Interviewer: The target is an aspartate/homoserine dehydrogenase NAD-binding domain-containing protein from bacteria.

Target sequence: MTEHNIAIVGLGRVGTVFLQRMLARREEGVNIVRVAQLSKTDGLKMAEEAGLPTGTIDDIVAEGSGVDVIFDLTGSPDVRQQLREKLAAAGNRHTVIAPESIARLMWTLMETGEDLPEVHAAGGY

Starting binder sequence: MSLEERLREAKEEAKRKGGKDGIKAIRDYLKLYREFARELGISEEEAAELLAYYLQEFSFFKRITREFSSEERRRLALLIVHFFLRRLR

Modelled complex:
């Protein structure tokens, strides 16, 4: 089956829990190419300890069409707009910005019994 | 009732239900199709293509992707079904 290259923007409480489950399951066909978080959070530390590339949303956009889906888990309209503008400025018509609702659907399919948190990181990502 | 009848009913539920019920209906359908595909020897790639097509018709998915293009919706659907099917391993 086709491999999907994803990036995650926002490793607050929502993004950290999502990342934790993605890493624990080691799903074939989903490759996390980069995560972006402004402040130090438990999720950023987890990503670094797992050997994932970290950076900013500019770093993710620089990956170009090598990123199939960006999960925007920041809860920030400003971040979503920045991602849209930066992808457009880069001429990238391939990468899709997935809303949190897509992550919640995927979470439900993991059958964990735990709900994805409603809380995002204060002050940004 | 037969597996095929159960699958048909689950598909209609996923097409009809929204919200949290819609998420559950999608999960129930995907689980049942996975069982069906396994028993009939349907390849993962063939299953993924069909499920991605059906997922795009389901009420919950249509609502959360209503502002996306057809190609974007297809890509998201493929991601979800590939993610789901690979949990079988």
């Amino acid at each position: 089956m086709t491999e999907h290259n994803i990036a995650i923007v926002g490793l607050g409480r929502v993004g950290t829990v999502f990342l934790q489950r993605m890493l624990a399951r080691r799903e074939e066909g989903v490759n996390i190419v980069r995560v972006a978080q402004l402040s130090k959070t438990d999720g950023l530390k987890m990503a670094e300890e797992a050997g994932l590339p970290t950076g900013t949303i500019d770093d993710i956009v620089a990956e170009g069409s090598g990123v199939d889906v960006i999960f925007d888990l920041t809860g920030s309209p400003d971040v979503r707009q920045q991602l849209r503008e930066k992808l457009a400025a880069a001429g990238n018509r391939h990468t899709v910005i997935a809303p949190e609702s897509i992550a919640r659907l995927m979470w439900t399919l993991m059958e964990t019994g735990e709900d994805l948190p409603e809380v995002h990181a204060a002050g940004g990502y | 009732m037969s597996l095929e009848e159960r699958l048909r009913e689950a598909k209609e539920e996923a097409k009809r239900k929204g919200g949290k019920d819609g998420i559950k209906a999608i999960r129930d359908y995907l689980k049942l199709y996975r069982e069906f595909a396994r028993e009939l020897g349907i390849s993962e790639e063939e299953a993924a293509e069909l499920l991605a097509y059906y997922l795009q018709e389901f009420s919950f998915f249509k609502r959360i992707t209503r502002e996306f293009s057809s190609e974007e919706r297809r890509r998201l659907a493929l991601l979800i079904v590939h993610f789901f099917l690979r949990r079988l391993r």

Designer: Every structure and every effect on binding discussed here is computed, not measured.

Interviewer: Is predicted binding diminished by the binder replacements I64->L/L78->T?

Designer: Yes, diminished, so the starting design remains the parent, our best so far. In helix 4, L64 keeps isoleucine's contacts with target S101 and I102 and adds L105. Position 78, in helix 5, only grazes target H4 either way. Binder I80 shifts from target L105 to M106, and binder F84 loses target L109. That rearrangement may be the cost, but neither replacement can be singled out.

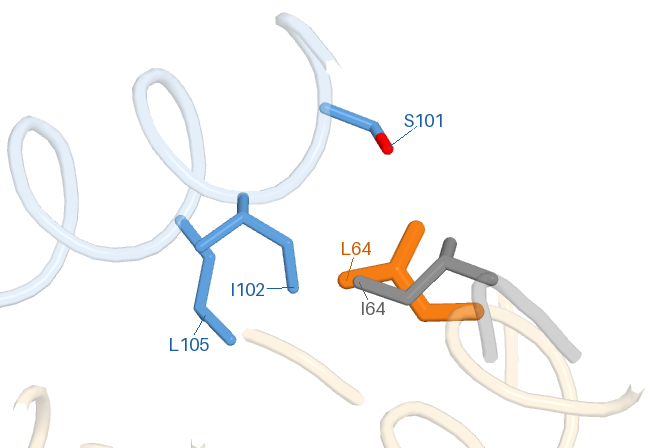
I64->L beside target S101, I102 and L105, with the old side chain gray, the new one orange and target residues blue. In every panel, a dashed line is a polar contact in that particular model; the text goes by what most predictions agree on, which may be fewer bonds.

Interviewer: Does the R27->S variant bind more or less avidly than the parent?

Designer: About equally avidly in the prediction, and the parent stays. Arginine in helix 2 lies against target T108 and L109, which serine scarcely reaches. A new salt bridge from binder R34 to target E111 may compensate.

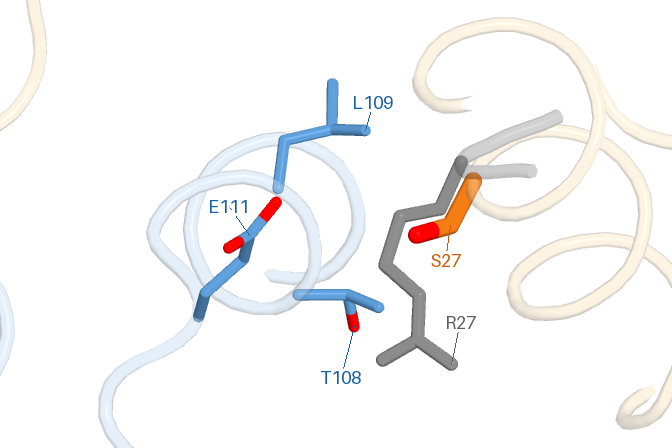
R27->S with target T108, L109 and E111.

Interviewer: How would you characterise the impact of H82->S/R87->S on the bound state?

Designer: The modelled bound state is essentially unaltered, so neither is kept. In helix 5, S82 gives up histidine's hydrogen bond to target H4 and contact with M1. S87 trades hydrogen bonds to the target's L109 and M110 backbone for a backbone hydrogen bond with E28. It also removes a positive charge near target R25, perhaps offsetting the losses.

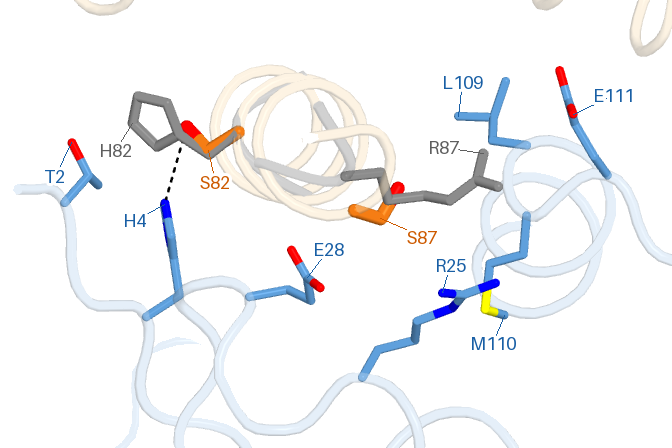
H82->S/R87->S with target residues including H4, R25, E28, L109 and M110.

Interviewer: Is binding diminished in the K31->R/L79->Y variant?

Designer: Yes, it is predicted to weaken, and we keep the parent. R31, in helix 2, loses lysine's salt bridge to target E111. Y79 retains leucine's contacts with target H4, V69, F71 and M106 and adds I6, but binder H82 loses its hydrogen bond and binder L76 loses target V69. The bulkier ring may displace its neighbours, though the missing bridge could also matter.

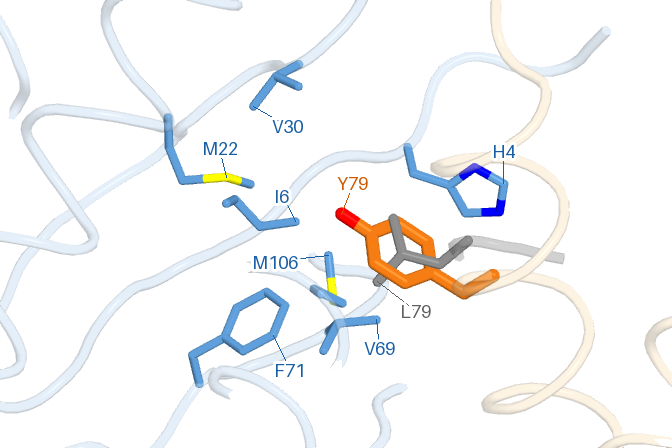
L79->Y with target residues including H4, I6, V69, F71 and M106.

Interviewer: Would E45->Y/R86->S bind more or less avidly?

Designer: Less avidly, by prediction, so it is dropped. Position 45, in helix 3, only brushes target M1 before and after. R86, late in helix 5, hydrogen-bonds to the backbone of target M1 and T2 and rests against E28 and G29, while serine barely reaches E28. That loss is the likelier cause, although this pair cannot establish it.

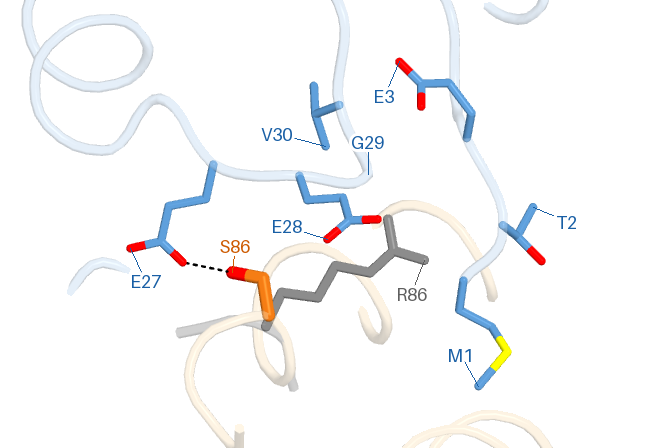
R86->S with target residues including M1, T2, E28 and G29.

Interviewer: What does R66->K/E72->Q do to the bound state?

Designer: It is computed to be about as stable, and the parent stands. Loop position 66 has no lasting target contact with either residue. In helix 5, Q72 touches target V96 as glutamate does, suggesting that the negative charge is dispensable.

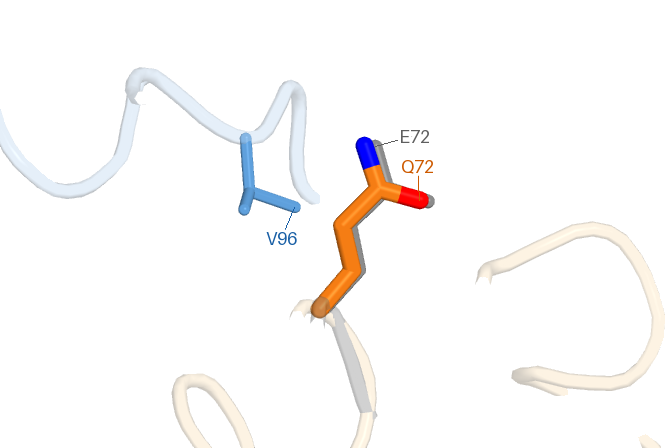
E72->Q beside target V96.

Interviewer: Is binding diminished by E72->D?

Designer: No, predicted binding is about the same, so the parent is unchanged. The shorter aspartate still reaches target V96. As in the previous variant, binder R86 loses its hydrogen bond to the target's M1 backbone, at no evident cost.

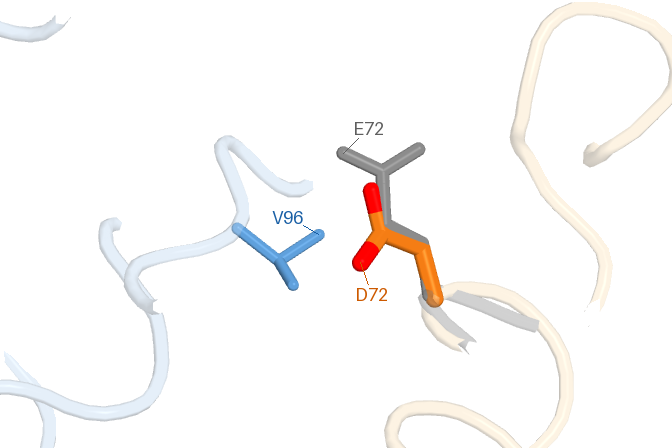
E72->D beside target V96.

Interviewer: Is K31->A/F61->L more or less avid than the parent?

Designer: Far less avid in the model, and it is discarded. Alanine cannot form the salt bridge to target E111. In helix 4, F61 lightly touches target I102 and L105, and leucine grazes only I102. These changes hardly explain so large a drop. The ring might support the binder's own fold, but the replacements are not separated.

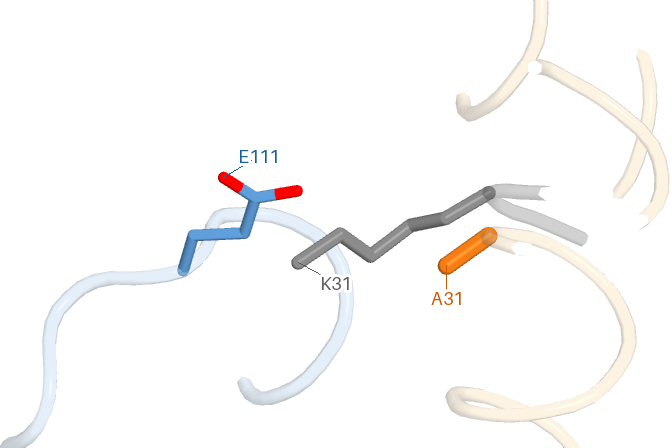
K31->A with target E111.

Interviewer: How does H82->Y/R86->N affect the bound state?

Designer: It is predicted to be destabilised, so the parent stays. Y82 meets target T2 and H4 but lacks the hydrogen bond to H4. N86 loses arginine's backbone hydrogen bonds and only skims target T2, E27, E28 and G29. Since losing H82 is tolerated in the double serine variant, I suspect position 86 more.

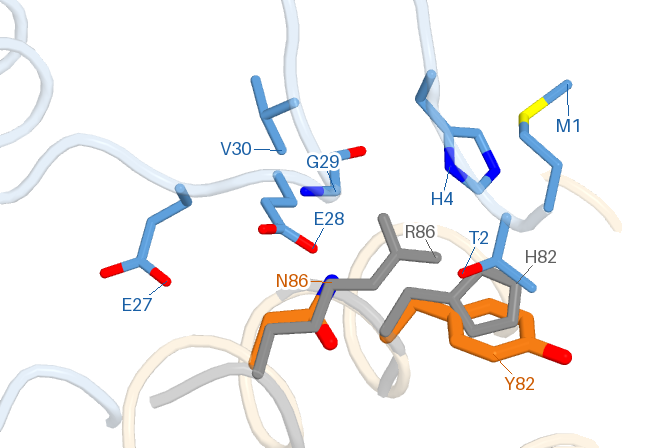
H82->Y/R86->N with target residues including M1, T2, H4 and E28.

Interviewer: Is binding diminished in F61->R/I80->V?

Designer: Yes, greatly, according to the prediction, and it is not kept. No reliable bound arrangement emerges, so the new contacts are unknown. In the parent, F61 and I80 both face target I102 and L105. Placing a charge by that hydrophobic patch, or shortening a side chain covering it, could each be harmful.

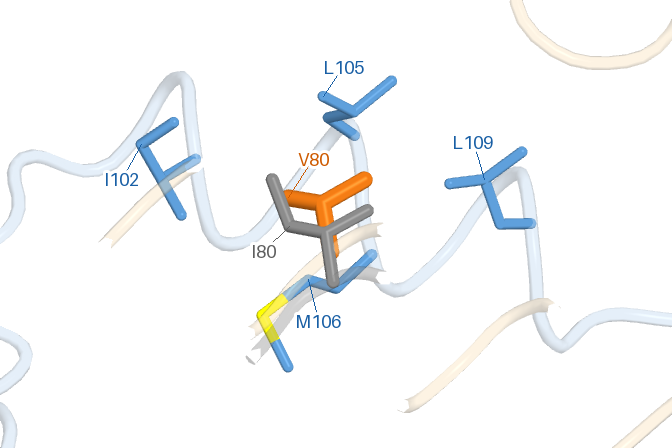
I80->V with target I102, L105, M106 and L109.

Interviewer: Does R86->H/R89->L bind more or less avidly?

Designer: It is expected to bind less avidly, and the parent remains. H86 touches target M1 and hydrogen-bonds to the E28 backbone, but loses the bonds to M1 and T2. At the binder's tail, L89 forfeits arginine's salt bridge with target E28. Removing positive charge near that acidic loop may contribute.

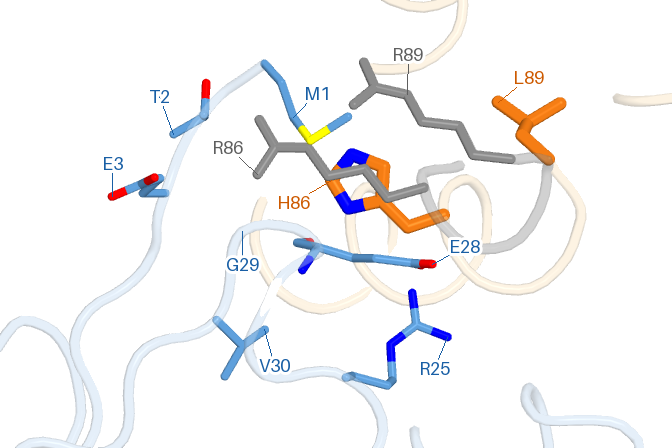
R86->H/R89->L with target residues including M1, T2, E28 and G29.

Interviewer: How would you characterise the impact of R86->Q?

Designer: The modelled complex is destabilised, so arginine stays. Glutamine keeps only the contact with target M1, with no backbone hydrogen bonds. This replacement isolates position 86 and agrees with the serine, asparagine and histidine variants. I infer that arginine's reach and charged, hydrogen-bonding tip suit the gap between the target's N-terminus and its E28 loop.

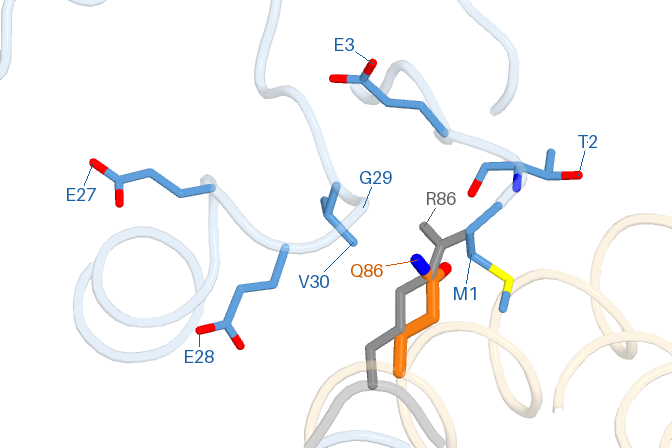
R86->Q with target residues including M1, T2, E28 and G29.

Interviewer: Is binding diminished in the I64->E variant?

Designer: No, predicted binding is enhanced, and this becomes the parent. Glutamate gives up isoleucine's contact with target I102 but hydrogen-bonds to S101. Binder K20 and R34 also gain salt bridges to target E118 and E111, while binder R86 loses some contact. A polar partner seems to suit the serine hydroxyl better than a hydrophobic one, consistent with the earlier leucine variant.

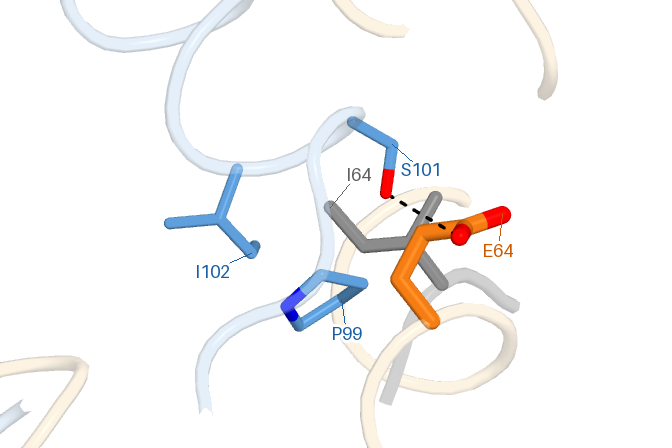
I64->E with target P99, S101 and I102.

Interviewer: Does R87->S bind more or less avidly than this parent?

Designer: About equally avidly, as computed, so it is not adopted. Here R87 forms a salt bridge with target E111 and backbone hydrogen bonds with E27 and L109, but sits near the like-charged R25. Serine instead hydrogen-bonds to R25 and makes a backbone bond with E28. Lost attraction and relieved repulsion may roughly cancel.

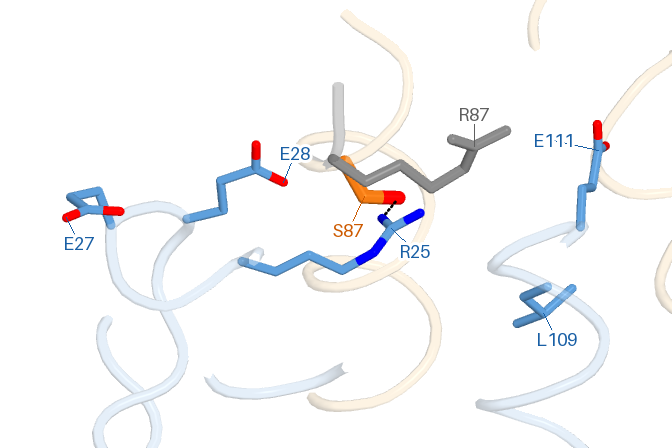
R87->S with target R25, E27, E28, L109 and E111.

Interviewer: What is the impact of F60->N/I80->K on the bound state?

Designer: It is predicted to be severely destabilised, and the parent is retained. The model cannot place this binder with confidence. In the parent, F60 in helix 4 covers target S101 and L105, and I80 covers I102, L105 and M106. Polar side chains probably suit this largely hydrophobic surface poorly, though either replacement could be responsible.

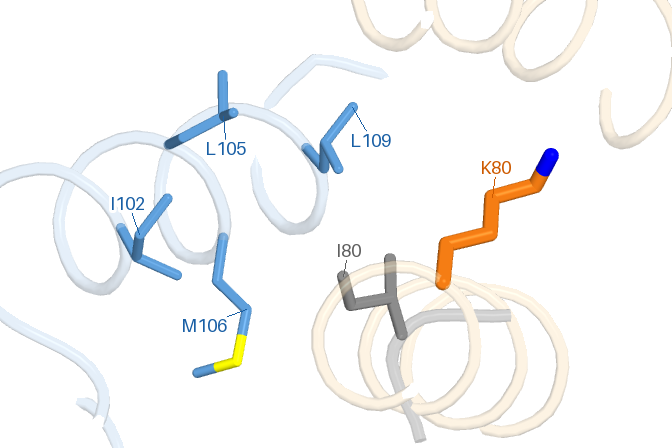
I80->K with target I102, L105, M106 and L109.

Interviewer: Is binding diminished in E72->K/F83->I?

Designer: No, the prediction shows it enhanced, and both are carried forward. K72 still touches target V96. In helix 5, I83 keeps phenylalanine's contacts with target M22 and M110 and exchanges M106 for V30. Binder L79 picks up target M106 and binder R75 gains target V69, although the K20 and R34 salt bridges disappear. The smaller side chain may let the helix settle better, or lysine may suit the acidic target. The credit cannot be divided.

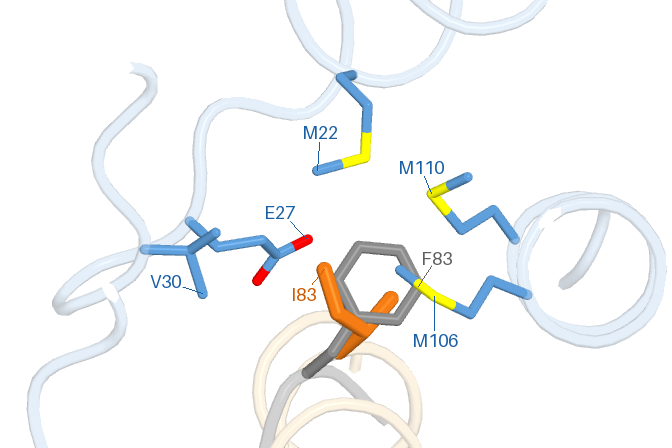
F83->I with target M22, E27, V30, M106 and M110.

Interviewer: Which design is best overall?

Designer: That one, carrying I64->E/E72->K/F83->I. It is predicted to bind far better than the starting design, with a confidently modelled interface.

Final sequence: MSLEERLREAKEEAKRKGGKDGIKAIRDYLKLYREFARELGISEEEAAELLAYYLQEFSFFKRETREFSSEKRRRLALLIVHIFLRRLR

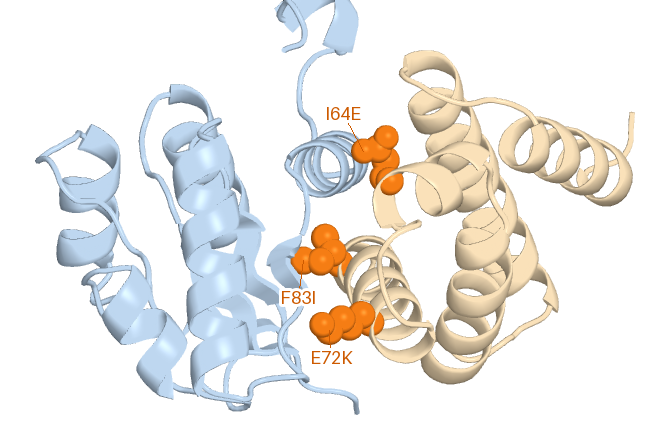
The final complex, with the target pale blue, the binder pale orange and side chains differing from the start as orange spheres.

Interviewer: What does this target want from a binder?

Designer: The predictions favor a hydrophobic centre with polar contacts around it. Binder L76, L79, I80 and I83 cover a surface including target M22, V30, V69, F71, V96, I102, M106 and M110, where medium-sized aliphatic side chains appear suitable. Binder I23, I26, L30, F60, F61 and F84 add nonpolar cover along the target helix bearing I102, L105 and L109.

At the edges, they favor arginine at binder position 86 and glutamate at 64, hydrogen-bonding to target S101. Binder R75 also hydrogen-bonds to target H94, though it is never varied. Positions 27 and 87 tolerate serine, and 72 accepts several polar residues.

They argue against shortening R86 and, less certainly because those replacements come in pairs, against tyrosine at 79, replacing K31, or putting smaller or charged residues in place of F60, F61 and I80.